The target was a bacterial transporter. Its binding site consisted mostly of loops, with a few adjoining strands, and mixed glycine- and proline-rich stretches with arginines and acidic residues.

Target sequence: MRPRFRACITAALACAAALAPARGLAGPPYTTDDPEPVPFRHWEVYLATADQWSHADGWGGTCPHLEVNYGAIPGVQLHLVAPLAWARPPGGPGRAGPGDTELGAKWRFLDEGTRRPQVGVFPLVELPTGDDRRGLGAGRAQVFLPVWVQKSLGAWTTYGGGGYWLSPGAGNRNWWLVGWQAQRRVADGVALGAEVFHSSAREIGGRGDTRFDVGAVLDLGALHHVLVSAGRALGSRAAQAYLAYQLTFGPGGGPEERAASGAPR

The starting binder was a 115-residue nanobody: QVQLQESGGGLVQPGGSLRLSCAASGSIFRNSLMGWYRQPPGKQREWVATIDYDGDKEYADSVKGRFAISRDNAKNTVYLQMNDLKPEDTAVYYCNAVKYMRNSWGQGTQVTVSS

Computed backbone of the complex, before any changes:
Amino acid sequence: MRPRFRACITAALACAAALAPARGLAGPPYTTDDPEPVPFRHWEVYLATADQWSHADGWGGTCPHLEVNYGAIPGVQLHLVAPLAWARPPGGPGRAGPGDTELGAKWRFLDEGTRRPQVGVFPLVELPTGDDRRGLGAGRAQVFLPVWVQKSLGAWTTYGGGGYWLSPGAGNRNWWLVGWQAQRRVADGVALGAEVFHSSAREIGGRGDTRFDVGAVLDLGALHHVLVSAGRALGSRAAQAYLAYQLTFGPGGGPEERAASGAPR
Amino acid sequence: QVQLQESGGGLVQPGGSLRLSCAASGSIFRNSLMGWYRQPPGKQREWVATIDYDGDKEYADSVKGRFAISRDNAKNTVYLQMNDLKPEDTAVYYCNAVKYMRNSWGQGTQVTVSS
Repeated sequence: MRPRFRACITAALACAAALAPARGLAGPPYTTDDPEPVPFRHWEVYLATADQWSHADGWGGTCPHLEVNYGAIPGVQLHLVAPLAWARPPGGPGRAGPGDTELGAKWRFLDEGTRRPQVGVFPLVELPTGDDRRGLGAGRAQVFLPVWVQKSLGAWTTYGGGGYWLSPGAGNRNWWLVGWQAQRRVADGVALGAEVFHSSAREIGGRGDTRFDVGAVLDLGALHHVLVSAGRALGSRAAQAYLAYQLTFGPGGGPEERAASGAPR
Repeated sequence: QVQLQESGGGLVQPGGSLRLSCAASGSIFRNSLMGWYRQPPGKQREWVATIDYDGDKEYADSVKGRFAISRDNAKNTVYLQMNDLKPEDTAVYYCNAVKYMRNSWGQGTQVTVSS
């Protein structure tokens, strides 16, 4: 465990040393997501660490956290997450192993207009591929059914919405997630943002959880991006952080489809 | 939340033995990593032992060879057999279950080893 745990931290730090940017500001580094798909025939690839701490659970997260998105048809994105999970309970030994693989498809069914927001859905499934014996996976498939809304207004972009998690298993509740994010381009290649999101109780006898994050997206040229966020729970002793390198590419070497379909149009 | 319930604590002389039990709800127990932690007087909670669903076990160095963790999956129960008890084993002992990176804790049971 310790070598893999150290390797994960080392890989995250090493990724901070490389790279140059371009695009996509919605979703990562935030929990709140958005309706905007990757442009047709383009790719987004993330190599990330997503970390959390709480008084009750100790440390945990996913690193490496590999996410791949592909614009399969206009307005539709395919989505894959392959995480290596880790956890260190309070006062206990750390563990690492496979987390649950996530698959999804994002469909924007309403394009942004001058006054009209873009709207889409993003059904996801988390497959029971993780090491649930060691507490690193759910042990059963889980499904998320959200609706997301986004609007751009000059240098500002705001997005949010929510969805419902189907979480089978004895003692589990299906639960809802709702969130809202706003961000502003504050300099060439720099966007700052914040979000608030709420999860209802996920287990029978559990409690809801409200959190906030602040974050940034740094564009290092057209293809390379650094994404970071950190925040905490409002009603408990818990915190989270995210750091990613994102690579974007496709026909024409950049997000040309996004310039035609994305923000101010 | 009374989803993990420890029992079997008490007062024992040095060199003695105790067996702790932890009854868990089936939803918590199934496919969970189970364990025991303890909190000595005036100290932070510390890990004692862990057992996974397949029965693979790990122990803290301070208890290795003296304590044995086991689980009965049919009864949704995990046990800690404590032998050759020493005064430094005095603590509140907590049952722990880990599911999807979330920890559940029992209320604890007092073990006192007094000469």

Numbering is sequential along each chain and follows no antibody scheme. All structures and mutation effects here came from computation, with nothing measured in the lab. Each variant was compared with its parent sequence, the best design up to that point.

Val98Thr, in CDR3, was predicted to be deleterious. The valine had no consistent target contact, yet with threonine the nanobody could not be placed reliably. The contacts did not explain this, though the position may prefer a nonpolar side chain.

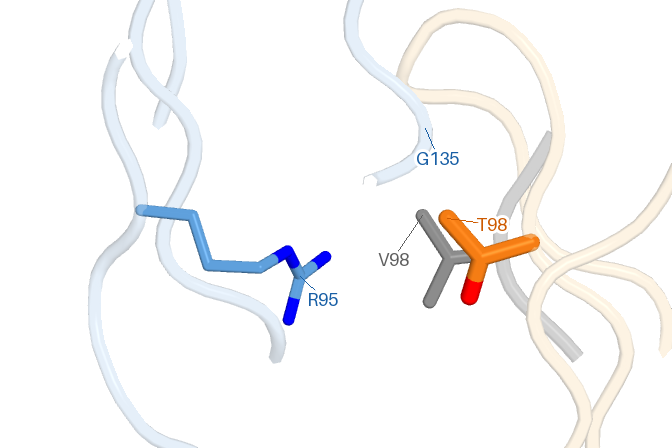
Val98Thr near target Arg95 and Gly135, with the old side chain in gray, the new one in orange and target residues in blue. The close-ups each come from a single predicted structure, whose polar contacts are dashed; the description keeps to bonds found in a majority of the models.

Thr50Tyr+Glu58Tyr, in CDR2, came out level in the prediction. Both original residues had only grazed the target. Tyr50 packed against target Pro93, while Tyr58 found no steady partner and binder Gln1 lost its contact with target Gly205. The parent sequence was kept.

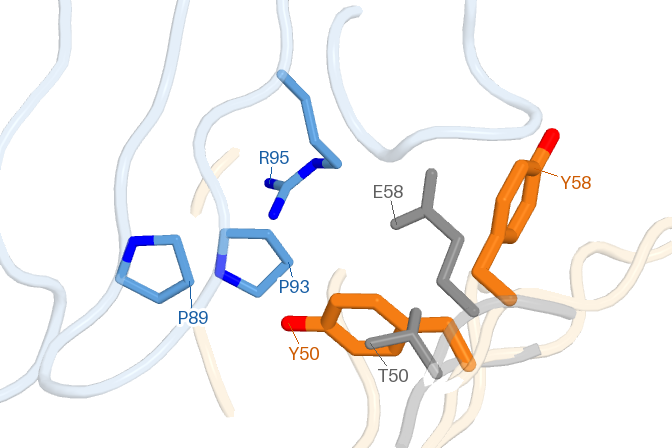
Thr50Tyr+Glu58Tyr with target Pro89, Pro93 and Arg95.

Ser27Gln, in CDR1, was predicted to be neutral. Serine had brushed target Ala170 and Gly171, and the longer glutamine rested against Ala170, which apparently added little.

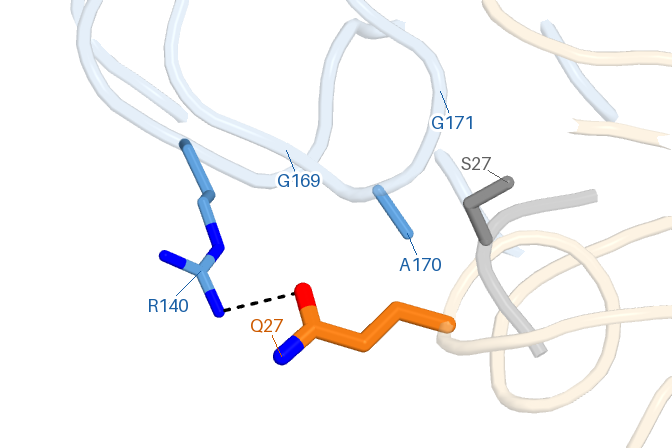
Ser27Gln beside target Ala170 and Gly171.

Asn103Tyr, in CDR3, was expected to give a weaker binder. Asparagine had packed against target Asp57 and hydrogen-bonded to it through both backbone and side chain. With tyrosine, no dependable binding mode emerged, suggesting that a bulky ring suited this polar contact poorly.

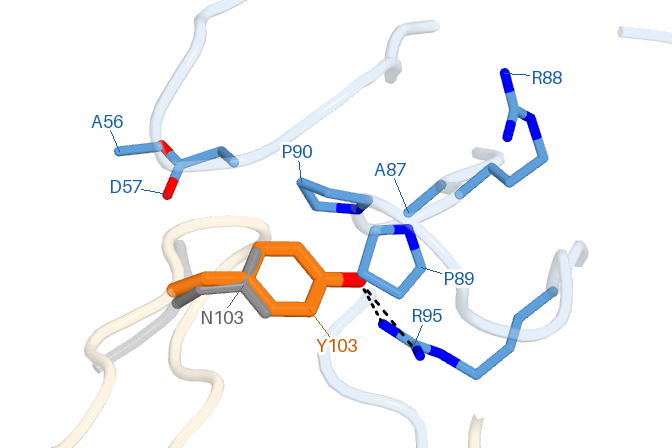
Asn103Tyr with target Ala56, Asp57 and Pro89.

Leu33Glu+Asp52Trp, spanning CDR1 and CDR2, came out far behind in the prediction. Leu33 had lain against target Arg95, and Asp52 had lightly touched target Arg133. Although glutamate near arginine looks attractive on paper, the modelled complex became uncertain. Either the loss of leucine's packing or tryptophan's bulk could have been responsible.

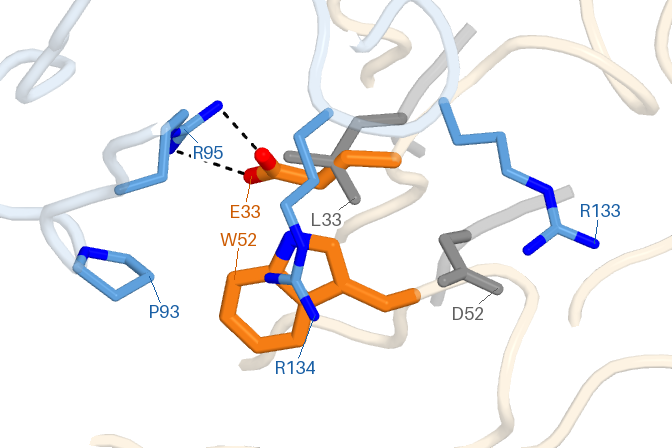
Leu33Glu+Asp52Trp near target Arg95, Arg133 and Arg134.

Tyr100Asp, in CDR3, was predicted to bind more tightly and became the parent sequence. Tyrosine's hydrogen bond to target Glu126 disappeared, but aspartate kept the packing against target Gly137 and Ala138 and made backbone-to-backbone hydrogen bonds with Gly135 and Gly137. Binder Arg102 also gained a salt bridge to target Glu203. These gains apparently outweighed having a like charge nearby, the target's own Asp100.

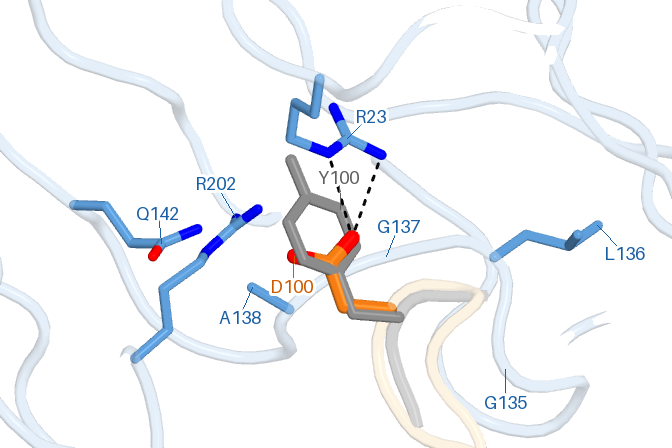
Tyr100Asp against target Gly135, Gly137 and Ala138.

Asn103Asp+Ser104Asp, in CDR3, was predicted to be strongly deleterious. Asn103 had bonded to target Asp57, and Ser104 had sat just within reach of target Glu203. The variant had no reliable placement. Repulsion between the new carboxylates and those acidic residues was a plausible cause, though neither mutation was tested alone.

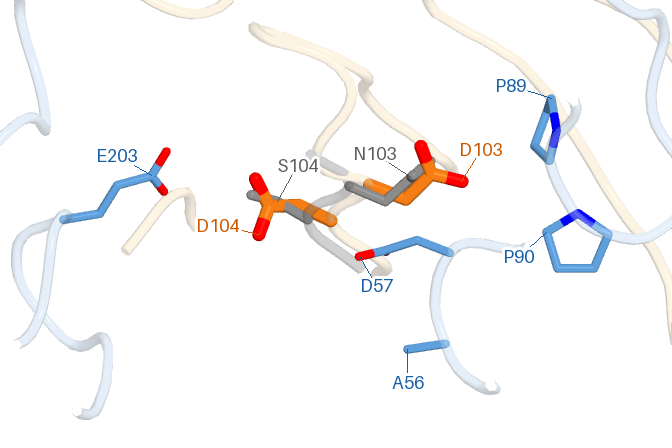
Asn103Asp+Ser104Asp with target Asp57 and Glu203.

Ser27Arg+Asn103Gly came out behind in the prediction. Arginine still packed against target Ala170 but lacked the hydrogen bond that Ser27 made to its backbone in this parent. Glycine gave up the hydrogen bonds to target Asp57, and binder Gln3 lost one to the backbone of target Ile204. The cost could have come from either mutation.

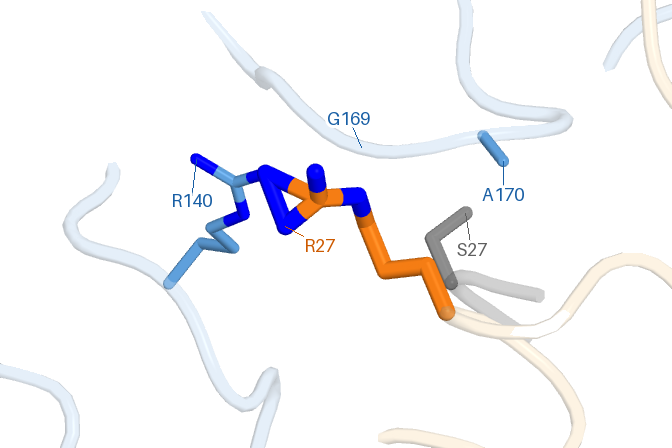
Ser27Arg near target Arg140, Gly169 and Ala170, with the old binder superimposed on the new pose.

Leu33Trp+Asn103Tyr was predicted to bind more weakly. Tryptophan kept leucine's contacts with target Arg95 and Arg134 and added Pro89. Tyrosine also reached Pro89 and stayed against target Asp57, but hydrogen-bonded only to its backbone. Binder Asn31 and Glu58 gained packing, while Gln3 lost its hydrogen bond. Touching more of the target was evidently not enough.

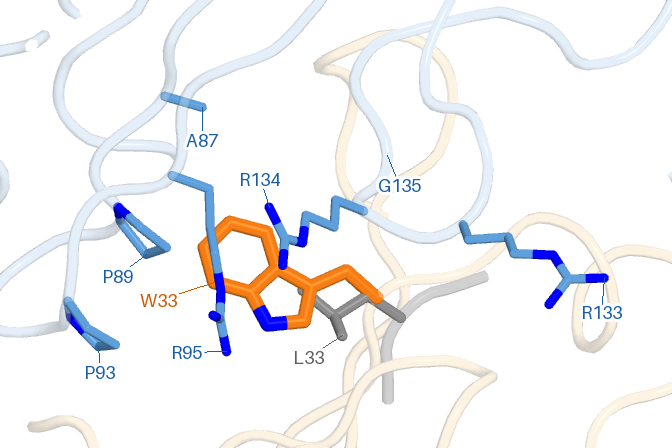
Leu33Trp among target Pro89, Arg95 and Arg134.

Asn103Ser was predicted to be neutral, leaving the parent unchanged. Serine still packed against target Asp57 and bonded to it through its own backbone, so asparagine's side-chain bond appeared dispensable. Elsewhere, binder Glu58 and Met101 gained contacts with target Pro93 and Ala85, respectively, and the Gln3 bond was lost.

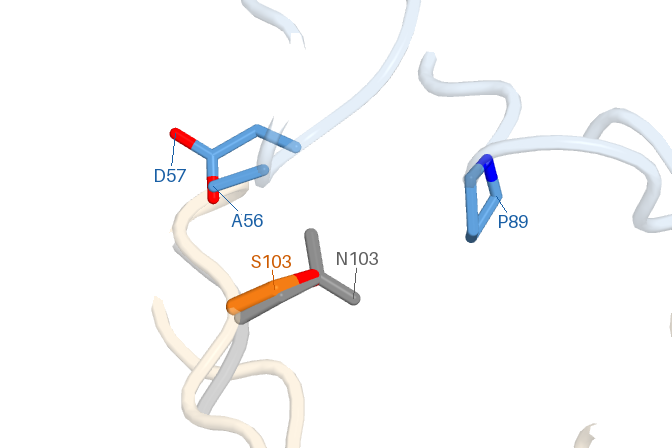
Asn103Ser beside target Ala56, Asp57 and Pro89.

Val98Leu+Asn103Ser came out ahead in the prediction, and both mutations were carried forward. Where valine had only skimmed target Arg95 and Gly135, leucine packed against Pro89 and Gly135. Ser103 kept the backbone bond to target Asp57, and binder Glu58 gained a salt bridge to target Arg95. Since Asn103Ser alone had been neutral, leucine's longer nonpolar reach probably supplied the benefit.

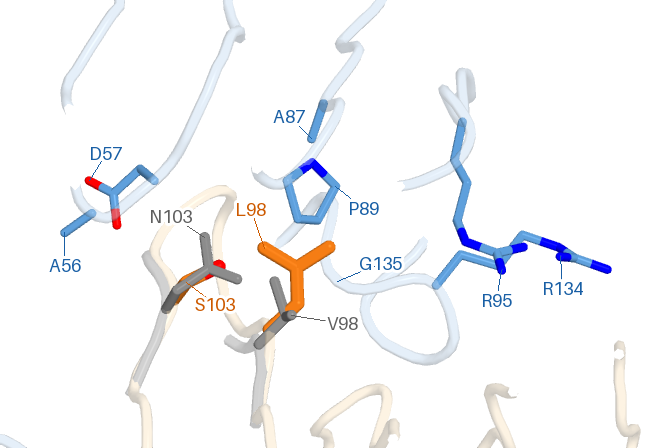
Val98Leu+Asn103Ser with target Asp57, Pro89, Arg95 and Gly135.

Ile28Val+Leu33Ala, in CDR1, was expected to be a weaker binder. Position 28 lost only a marginal contact with target Ala170, while Ala33 kept target Arg134 but no longer reached Arg95. Binder Tyr37 lost its packing against target Pro89, and binder Trp47 and Thr50 lost hydrogen bonds to target Gly91 and Arg95, respectively. New CDR3 contacts with target Trp86 and Ala87 apparently could not compensate.

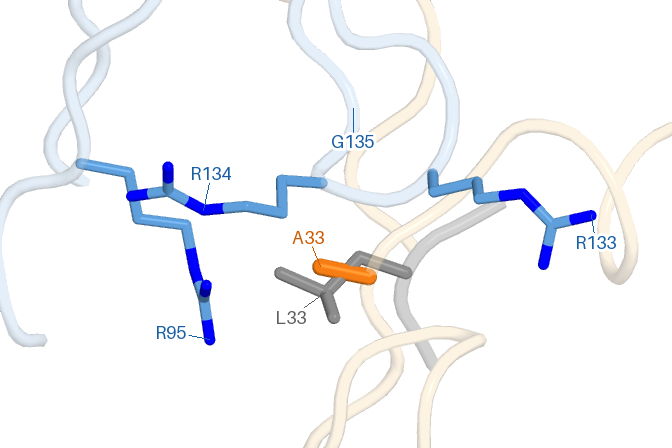
Leu33Ala near target Arg95 and Arg134.

Tyr53Ile, in CDR2, finished about even with the parent in the prediction. Tyrosine had leaned on target Arg133, which isoleucine hardly reached, so that packing seemed to contribute little.

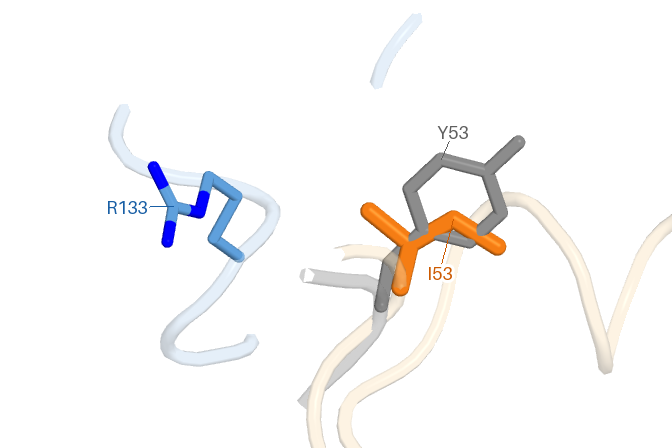
Tyr53Ile beside target Arg133.

Leu33Tyr+Leu98Tyr was predicted to bind much more weakly. Both rings kept the leucines' partners, Tyr98 added target Ala87, and binder Ser103 gained a bond to the backbone of target Ala56. However, the same Tyr37, Trp47 and Thr50 contacts vanished as with Ile28Val+Leu33Ala. The added bulk may have shifted that face of the nanobody off the target loop.

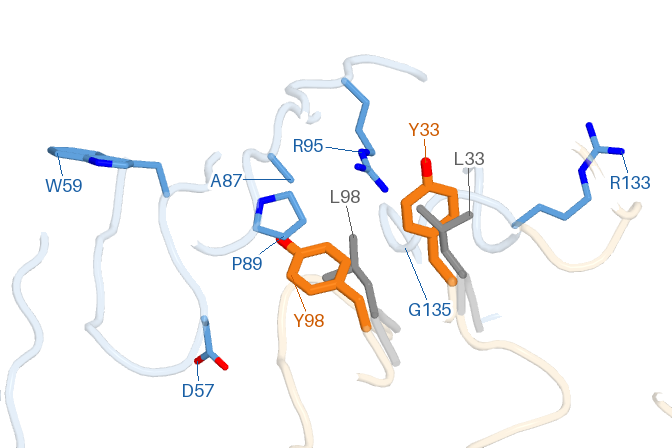
Leu33Tyr+Leu98Tyr with target Ala87, Pro89, Arg95 and Gly135.

Asp100Tyr, a return to the starting residue, was predicted to be deleterious. Tyrosine recovered its hydrogen bond to target Glu126 and kept the backbone bond to Gly135. The backbone bond to target Gly137 was lost, as was the salt bridge from binder Arg102 to target Glu203. This supported the idea that fuller backbone pairing mattered more here than tyrosine's side-chain bond.

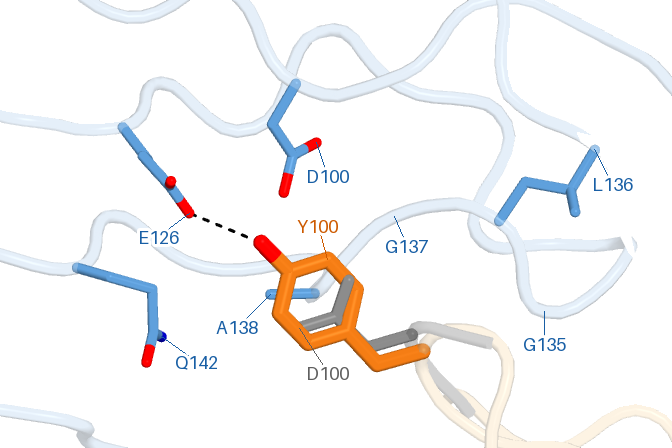
Binder Asp100Tyr near target Asp100, Glu126, Gly135 and Gly137.

Asp52Ser+Lys57Thr+Met101Leu was predicted to be beneficial and was kept. In CDR2, Ser52 touched target Arg133 more lightly than aspartate had, and binder position 57 had no steady contact before or after. In CDR3, Leu101 retained methionine's packing against target Gly61 and Leu136 and its backbone bond to Gly135, but dropped Ala85 and Ala87. Binder Tyr37 also lost target Pro89. The contacts did not explain the gain, and no single mutation could be credited.

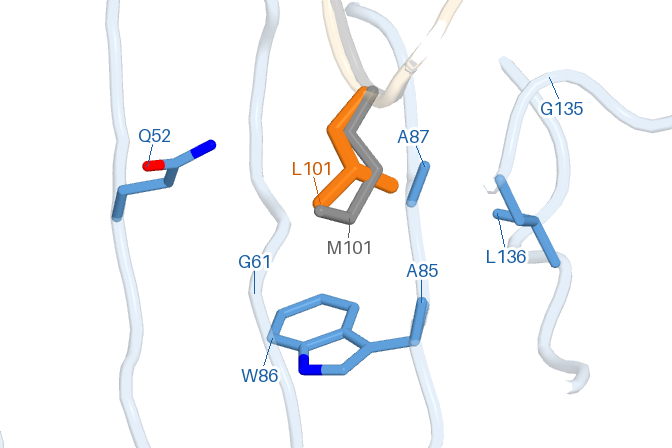
Met101Leu among target Gly61, Ala85, Ala87, Gly135 and Leu136.

That variant was the best overall, far ahead of the start in the prediction and with a confidently modelled interface. It carried Asp52Ser+Lys57Thr+Val98Leu+Tyr100Asp+Met101Leu+Asn103Ser.

Final sequence: QVQLQESGGGLVQPGGSLRLSCAASGSIFRNSLMGWYRQPPGKQREWVATISYDGDTEYADSVKGRFAISRDNAKNTVYLQMNDLKPEDTAVYYCNALKDLRSSWGQGTQVTVSS

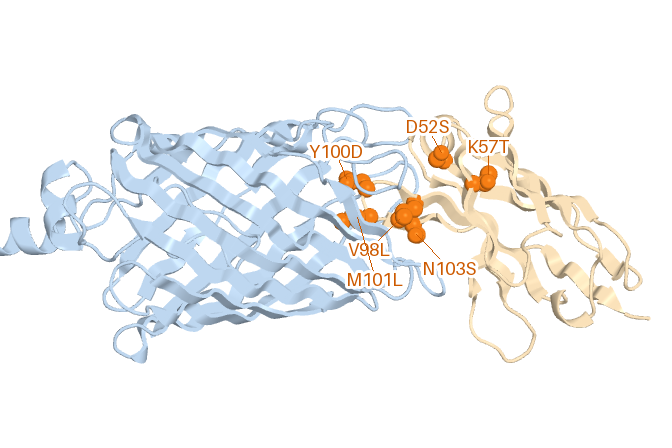
The whole final complex, with the target in pale blue, the binder in pale orange and side chains that differ from the start as orange spheres.

For this target, the predictions favored a CDR3 whose backbone paired with target Gly135 and Gly137, with aspartate at binder position 100 and nonpolar residues such as leucine at 98 and 101. They also favored a small polar residue at 103, serine or asparagine, facing target Asp57. In the best model, binder Leu33 lay against target Arg95 and Arg134, while framework Tyr37, Trp47 and Trp105 covered the target loop from Pro90 to Pro93. Binder Asp54 and Asp56 paired with target Arg133, and binder Thr50 and Glu58 held target Arg95.

The predictions disfavored threonine at binder position 98 and tyrosine at 100 or 103. On the evidence of combined mutations only, they also argued against acidic residues at 103 and 104, glycine at 103, a ring at 98, and swapping Leu33 for something smaller, charged or aromatic.